# Mutating a nanobody against a cyanobacterial LytTr DNA-binding region

The starting design was a 113-residue nanobody, modelled against the LytTr DNA-binding region from Cyanophyceae with all three CDR loops and part of its framework on the target. Every structure described here, and every gain, loss or neutral effect, is a computational estimate rather than a measurement.

Target sequence: MAHWIKINYERNEYLVDLDRLSAFACAPNGRITFWLPDSGTPIIINQQSNPDGYYKVLKYIQNLSDYSLTTSWFRIIYDRSEYIVNLNTVSSFCCSLGRLKFWLPDSSIPIILNKNSDPDNYQKLLDYIECQSGHTLSC

Starting nanobody: EVQLVESGGGVVQPGGSLRLSCVASRISSRSVFMAWYRQTPGNQRDWLATIAYEGNGVYADSVKGRFTVSRDNAKNTVYLQMNSLRPEDTALYYCRDFFGTYWGQGTLVTVSS

A model of the two together, with the target as the first chain:
């Protein structure tokens, strides 16, 4: 299924299928960033500049996390921002010395989970990787 | 484990006011977005408002102008100020980590004369 929305951004009209996105980054001030899959172009929305688009994106993300949440969408708090990532779109993971790292697919932004500072997400991600790949990372 | 505890519900006459509180713990205390919902028997939960960690609230049309969401991050607490209450506002009220999946027990608000 597709979930198309129309967004006016920086003097352009974008038509975006939200089902094709791989990550949302939510800043503490409520700004939401997503990246277009084909170009990596960041779209940064907030309530003031795009109230209808902002509401639609918020509701879309909430539906991912509600009663129909899939196991592939992970919420990760990193560097004071909240990332909602579809791990099915992440194709590589790196770890060493208690640090587990991956990159957001379209932006190449690195996310680093430290065993000591975020042990729950660290272990959740290791379990996901083992379940999906059949391999165990020994970090 | 308990992540969210709602409180502040009660019985109030039409036109009255109540302030609901929601104390968040664990990962929910660090959430960027927190939200309020309400539910009447036999119906799905209705979204009411969402608030960012450092931002303003976004409201459903049914409560805009009457309800105000706020948060005190030092206390890990989100509030819902409800004014000009009507009998149709009678419901069980829930707060939620907007991106979370956990539902607490809620707090009951009854608006009747």
């Amino acid at each position: 299924m597709a979930h198309w929305i129309k967004i006016n951004y920086e003097r352009n009209e974008y038509l975006v299928d939200l089902d094709r996105l791989s990550a949302f980054a939510c800043a503490p001030n409520g700004r939401i960033t997503f990246w277009l899959p084909d170009s990596g172009t960041p779209i940064i929305i907030n309530q003031q500049s795009n109230p209808d688009g902002y509401y639609k994106v918020l509701k879309y993300i909430q539906n991912l996390s509600d009663y129909s949440l899939t196991t592939s969408w992970f919420r990760i708090i990193y560097d004071r921002s909240e990332y909602i990532v579809n791990l099915n779109t992440v194709s590589s993971f790196c770890c060493s010395l208690g640090r587990l790292k991956f990159w957001l697919p379209d932006s190449s932004i690195p996310i680093i989970l430290n065993k000591n500072s975020d042990p729950d997400n660290y272990q959740k991600l290791l379990d996901y990787i083992e379940c999906q790949s059949g391999h165990t990372l020994s970090c | 484990e308990v992540q969210l505890v709602e409180s502040g519900g009660g019985v109030v006459q039409p036109g009255g006011s109540l302030r609901l509180s929601c104390v968040a713990s664990r990962i929910s205390s660090r959430s960027v977005f927190m939200a309020w919902y309400r539910q009447t028997p036999g119906n799905q939960r209705d979204w009411l408002a969402t608030i960012a960690y450092e931002g303003n609230g976004v409201y459903a049309d049914s409560v805009k102008g009457r309800f105000t969401v706020s948060r005190d991050n030092a206390k890990n607490t989100v509030y819902l100020q409800m004014n000009s209450l009507r009998p149709e506002d009678t419901a069980l009220y829930y707060c939620r980590d907007f991106f979370g999946t956990y539902w607490g027990q809620g707090t009951l608000v009854t608006v009747s004369s």

Residues are numbered sequentially along each chain, not by an antibody scheme. In CDR1, Val32 lay against target Cys26, Ala27 and Glu82, and Phe33 against target Cys26, Gly30, Ile32 and Leu58. In CDR2, Tyr53 and Glu54 made backbone hydrogen bonds with target Pro28. CDR3 set Phe98 on target Leu58 and Gln62, and Phe99 among target Cys26, Ile61, Arg75, Glu82 and Ile84. Salt bridges joined binder Glu54, Arg96 and Asp97 to target Arg80, Asp66 and Arg75, respectively.

Each variant was made from, and compared with, the best design so far, called the template.

## F98L and F99D

The variant with F98L and F99D was expected to be a far weaker binder and was discarded. It had no reliable pose, so its new contacts are unknown. Both phenylalanines had covered hydrophobic target residues. Removing the rings and putting a charge near target Ile61 and Ile84 plausibly cost a great deal.

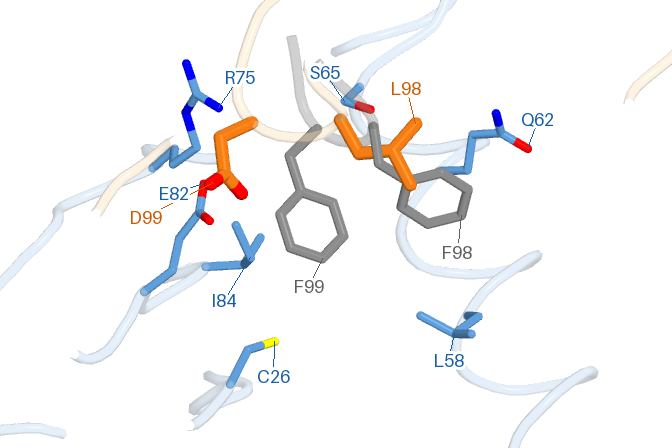
F98L and F99D laid onto the template's pose, with old side chains in gray, new ones in orange and target residues, including Leu58, Gln62 and Ile84, in blue. Throughout, dashed lines are the polar contacts of just the one model drawn; the discussion ignores those that don't recur across predictions.

## F98W and G100K

F98W with G100K left predicted binding about the same, and the template stayed. Binder Trp98 kept the contacts with target Leu58 and Gln62, reached Ile61 and hydrogen-bonded to Gln62. However, the backbone bond to target Ser65 went, and binder Phe99 lost Ile61, so gains and losses may have cancelled. Binder Lys100 only grazed the target.

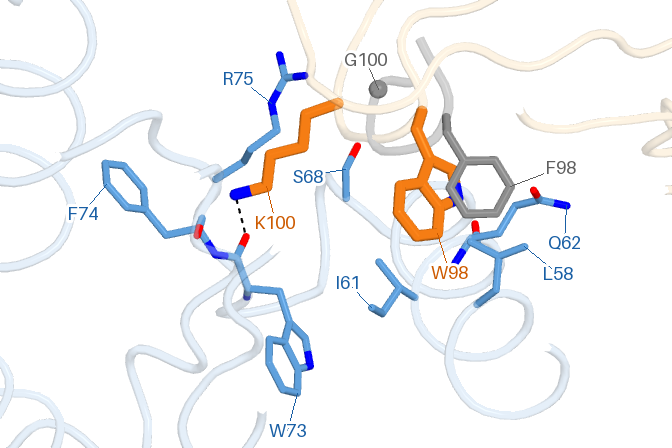
F98W and G100K beside target Leu58, Ile61, Gln62 and Arg75.

## V32D and Y53I

Together, V32D and Y53I were predicted to weaken binding greatly. The variant could not be placed with confidence. Binder Val32 had rested against target Glu82, so an aspartate there might be repelled, but losing the binder's Tyr53 ring beside target Pro28 could also have contributed.

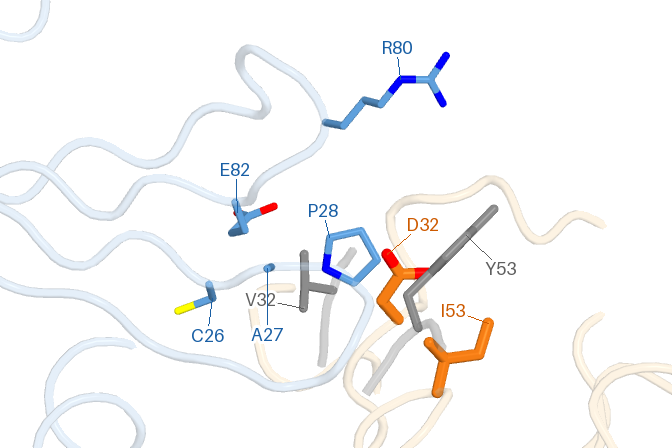
V32D and Y53I with target Cys26, Pro28 and Glu82.

## F33Y and R96N

The F33Y and R96N variant came out behind in the prediction. Binder Tyr33 kept target Cys26 and hydrogen-bonded to the Ala27 backbone, but left Gly30, Ile32 and Leu58. Binder Asn96 replaced neither the arginine's salt bridge to target Asp66 nor its bond to Ser65, and binder Val32 also lost contacts. Either mutation could have been responsible.

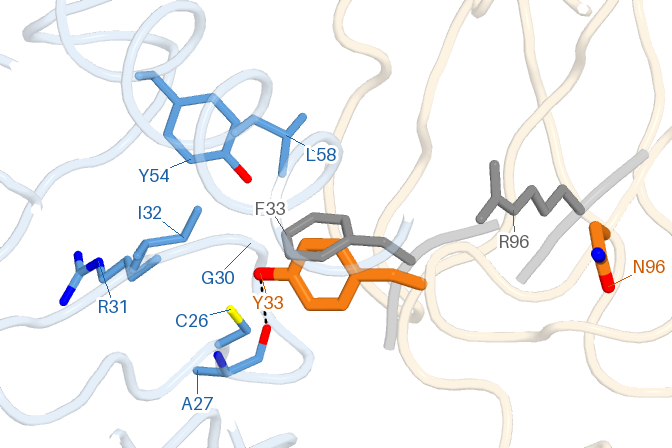
F33Y and R96N, with target Cys26, Ala27, Ile32 and Leu58.

## I27L and R30K

I27L and R30K made no appreciable difference to the prediction and were not kept. Binder Ile27 and Arg30 had only skimmed the target near Ile77. Lys30 still did, while Leu27 made no lasting contact, so these conservative changes probably had little to disturb.

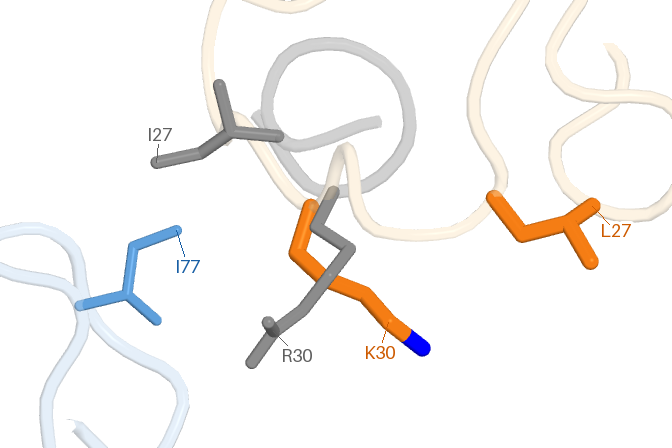
I27L and R30K near target Ile77, with the old binder laid onto the new pose.

## F33Y and Y53R

Pairing F33Y with Y53R was predicted to strengthen binding, and this variant became the template. Binder Tyr33 again bonded to the target's Ala27 backbone, and binder Val32 traded its earlier contacts for target Ile77. Binder Arg53 stayed against target Pro28, but lost its backbone bond there and sat near the like-charged target Arg80.

These contacts do not readily explain the gain. Since Tyr33 behaved as it had alongside R96N, the partner mutations probably account for the opposite outcomes.

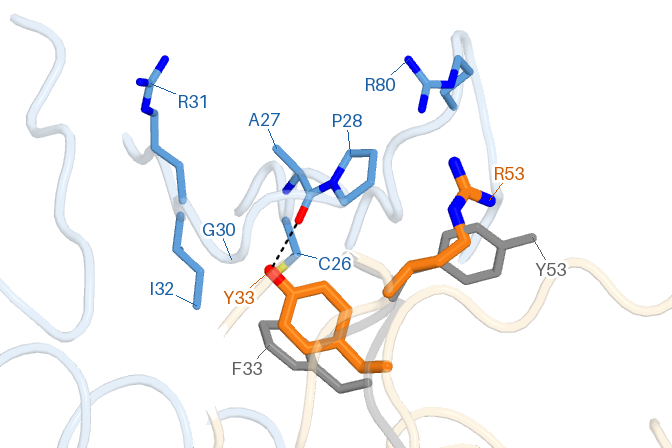
F33Y and Y53R beside target Cys26, Ala27, Pro28 and Arg80.

## E54Q and F99D

E54Q and F99D were expected to hurt badly, and no dependable pose emerged. In the template, binder Glu54 lay on target Pro28, while Phe99 covered target Cys26, Ile61 and Ile84. Glutamine is the milder change, so the likelier cause was aspartate, which is costly to strip of water on a nonpolar surface.

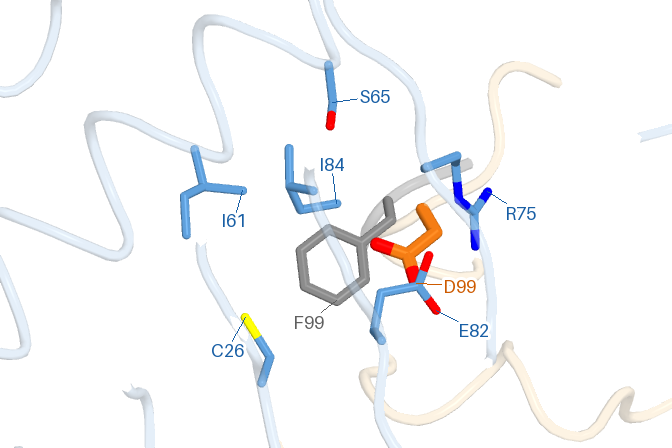
F99D laid onto the template's pose, among target Cys26, Ile61, Glu82 and Ile84.

## E54H and G55N

With E54H and G55N, the design fell far behind in the prediction. Its placement was too uncertain to read contacts from. Binder Glu54 had held the backbone of target Pro28, with Gly55 just reaching Pro28 and Asn29. The new side chains may have crowded this target loop or changed the shape of CDR2.

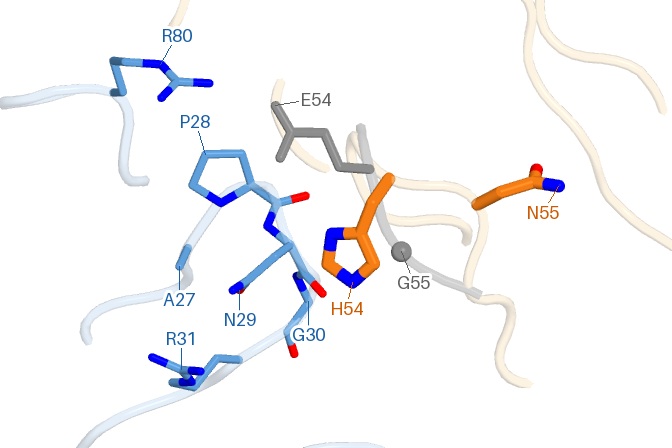
E54H and G55N laid onto the template's pose, near target Pro28, Asn29 and Arg80.

## E54I and V58I

E54I plus V58I was expected to give a weaker binder. Binder Ile54 preserved the backbone bond to target Pro28 but no longer nestled against it. Binder Ile58 kept target Tyr54 and exchanged Leu58 for Gln47. Added hydrophobicity apparently did not bring a better fit, though the two effects cannot be separated.

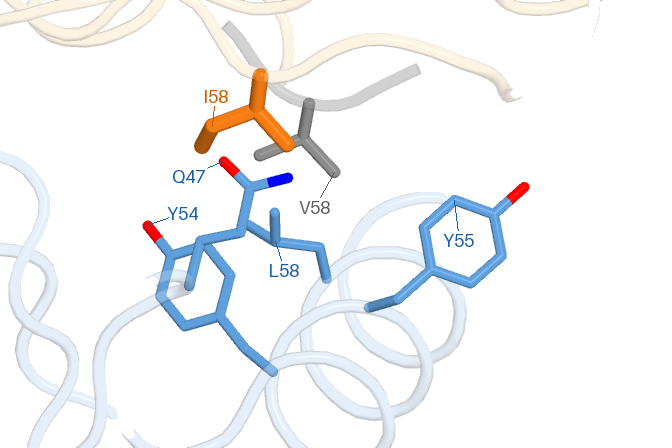
V58I beside target Gln47, Tyr54, Tyr55 and Leu58.

## G55A and F99D

The combination of G55A and F99D was predicted to weaken binding sharply, and it gave no trustworthy pose. F99D had now fared this way with three different partners. That suggests the loss of the ring from target Cys26, Ile61 and Ile84 was the cause, and says little about binder Ala55.

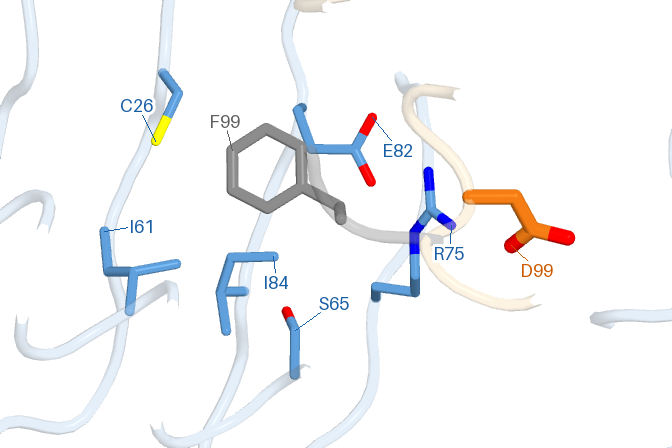
F99D laid onto the template's pose, with target Cys26, Ile61, Arg75 and Ile84.

## V32L and G55A

V32L and G55A came out ahead in the prediction, and both were carried forward. Binder Leu32 gave up target Pro28, kept Ile77 and reached Ser81 and Glu82. Binder Ala55 settled against target Asn29, which glycine had only brushed, and binder Tyr33 gained contact with target Ala27. Either small addition of nonpolar bulk may have tightened the fit.

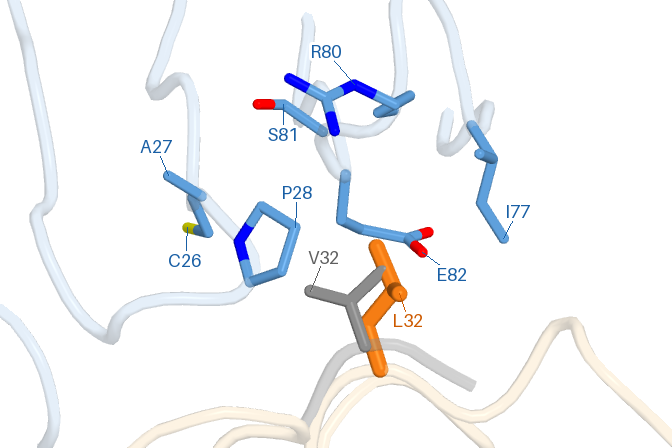
V32L among target Pro28, Ile77, Ser81 and Glu82.

## L32V and G100Y

The variant carrying L32V and G100Y was expected to be a stronger binder and became the template. Where glycine had offered almost nothing, binder Tyr100 lay against target Arg75 and Glu82, hydrogen-bonding to the Arg75 backbone and to Glu82. The restored binder Val32 kept leucine's contacts and regained target Pro28.

Elsewhere, binder Tyr33 bonded to the target's Gly30 backbone and Glu54 formed a salt bridge with target Arg80, although binder Asp97 came close to the like-charged Glu82. Tyr100 seems the likelier source of the gain, but it was not tested alone.

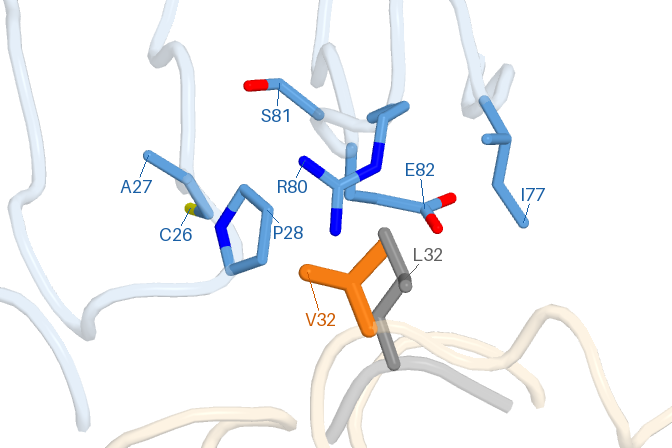
L32V among target Pro28, Ile77, Ser81 and Glu82.

## S31T and F98I

S31T with F98I was expected to hurt. Binder Ile98 touched only target Gln62, whereas phenylalanine had also covered Leu58 and Ile61. Binder Thr31 lost a marginal contact with target Ile77. Given that tryptophan had been tolerated at position 98, spanning this target helix may take a large aromatic ring.

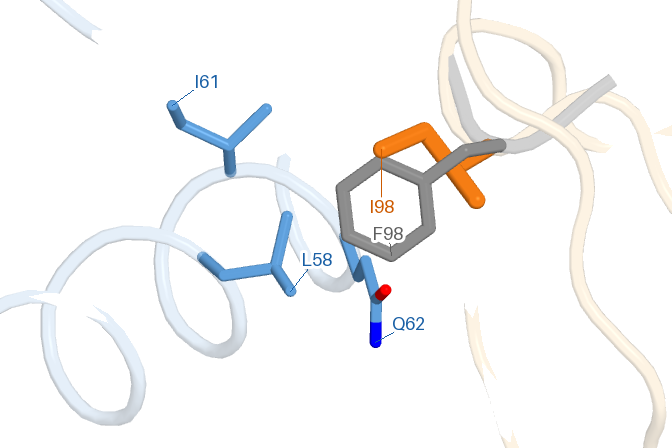
F98I beside target Leu58, Ile61 and Gln62.

## Y33I and F99N

A far weaker binder was predicted for Y33I with F99N. Binder Ile33 retained target Cys26 but lost Ile32, Leu58 and the bond to Gly30. Binder Asn99 touched target Ile77 and Glu82, leaving Cys26, Ile61 and Ile84, and neighbouring Tyr100 lost its hold on target Arg75. Removing both rings appears to have emptied the hydrophobic centre of the interface.

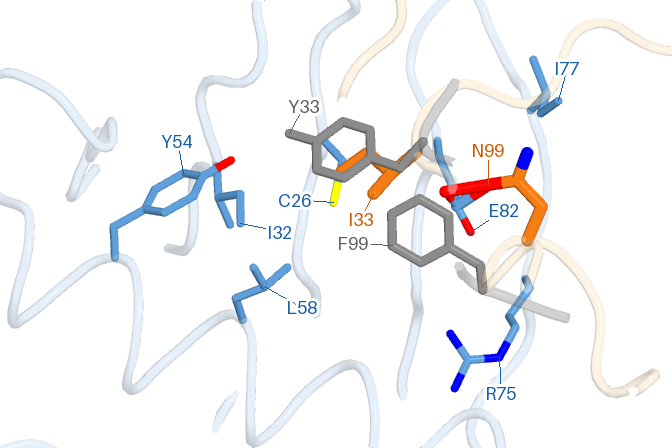
Y33I and F99N with target Cys26, Ile32, Leu58, Ile77 and Glu82.

## E54L and Y100F

E54L and Y100F were predicted to weaken binding. Binder Leu54 kept the contacts with target Pro28 but could not form the salt bridge to Arg80. Binder Phe100 lost the tyrosine's hydrogen bonds and scarcely reached target Arg75. The hydroxyl may anchor that ring, though the missing salt bridge could also explain the result.

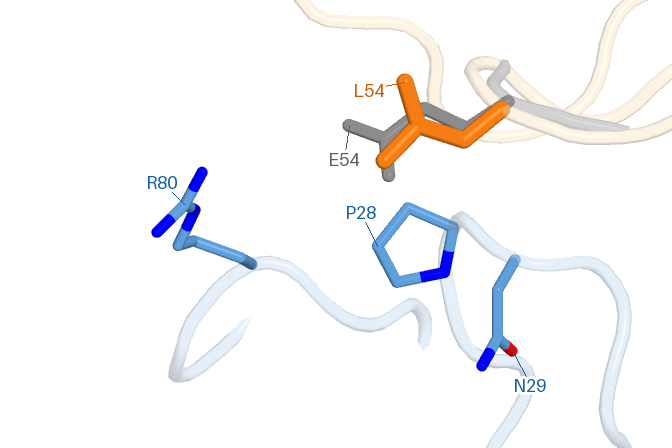
E54L beside target Pro28, Asn29 and Arg80.

## Y59N and Y100T

The prediction put Y59N with Y100T behind the template. Binder position 59 stayed at the fringe of target Tyr55. Binder Thr100 lost the tyrosine's close contacts with target Arg75 and Glu82, suggesting that a hydroxyl on a short side chain cannot do the same job. New framework contacts from binder Trp47 and Asp61 evidently did not compensate.

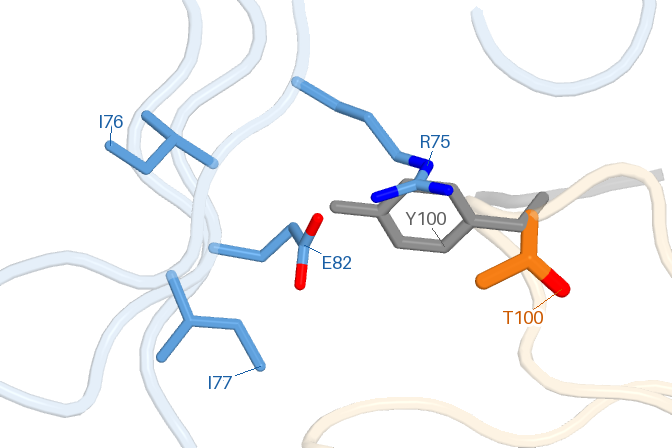
Y100T beside target Arg75, Ile76, Ile77 and Glu82.

## R30H and Y33I

R30H and Y33I were expected to hurt severely, and the variant found no convincing placement. Binder Arg30 had been peripheral, while Tyr33 had engaged target Cys26, Gly30, Ile32 and Leu58. Both variants containing Y33I fell far behind, making it the more probable cause.

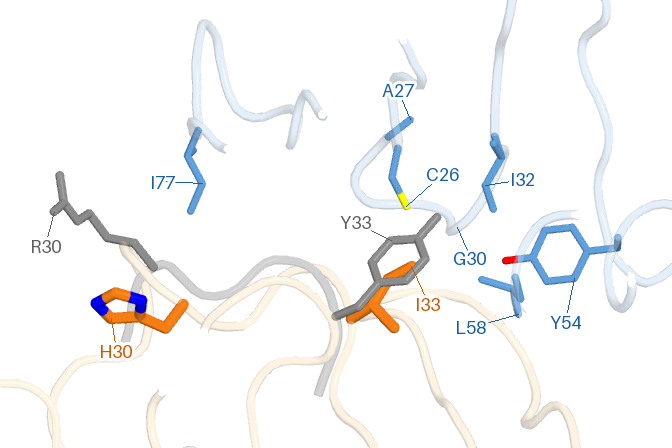
R30H and Y33I with target Cys26, Gly30, Ile32, Leu58 and Ile77.

## R30Q and Y59I

R30Q with Y59I came out about level in the prediction, so the template was retained. Binder Gln30 and Ile59 only grazed target Ile77 and Tyr55, as their predecessors had. Binder Asp61 gained contacts with Tyr55, perhaps offsetting the loss of the bond from binder Tyr33 to target Gly30 and the approach of binder Arg53 to target Arg80.

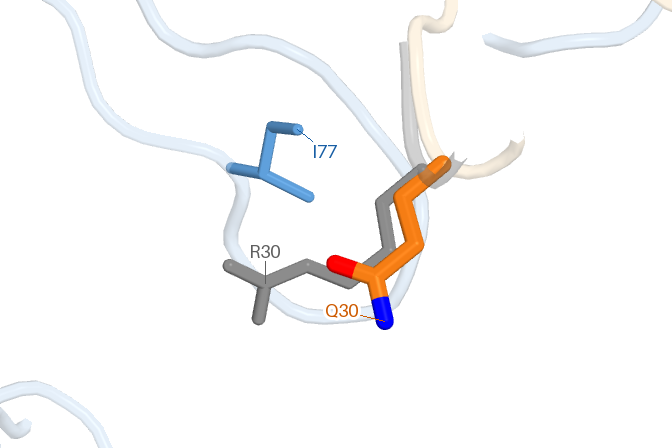
R30Q near target Ile77.

## The final design

The best design was the template produced by L32V and G100Y. It differed from the start by F33Y, Y53R, G55A and G100Y, with position 32 back at valine. It was expected to be a far stronger binder than the starting nanobody, and its interface was modelled with confidence.

Final sequence: EVQLVESGGGVVQPGGSLRLSCVASRISSRSVYMAWYRQTPGNQRDWLATIAREANGVYADSVKGRFTVSRDNAKNTVYLQMNSLRPEDTALYYCRDFFYTYWGQGTLVTVSS

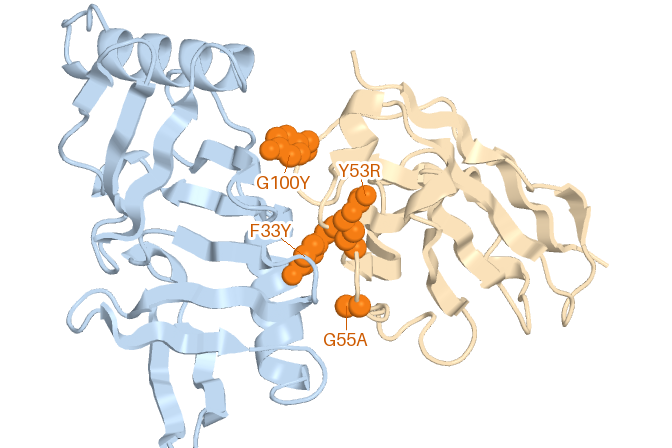
The whole final complex, with the target in pale blue, the binder in pale orange and side chains that differ from the start as orange spheres.

## What this target wants from a binder

The predictions favor an aromatic core: binder Tyr33 on target Cys26, Ile32 and Leu58, phenylalanine or tryptophan at binder position 98 across target Leu58, Ile61 and Gln62, and binder Phe99 on target Cys26, Ile61 and Ile84. Beside that core they favor binder Tyr100, which has both the reach and the hydroxyl to engage target Arg75 and Glu82.

Around the target's Pro28 loop, the favored binder has valine or leucine at 32, backbone hydrogen bonds from Arg53 and Glu54, the Glu54 charge facing target Arg80, and a small alanine at 55. Binder positions 27, 30 and 59 appear more forgiving.

The predictions argue against aspartate at binder positions 32 and 99, smaller replacements for the core rings, and giving up Glu54 or, less clearly, Arg96. Because mutations always came in pairs, these single-position preferences remain inferences.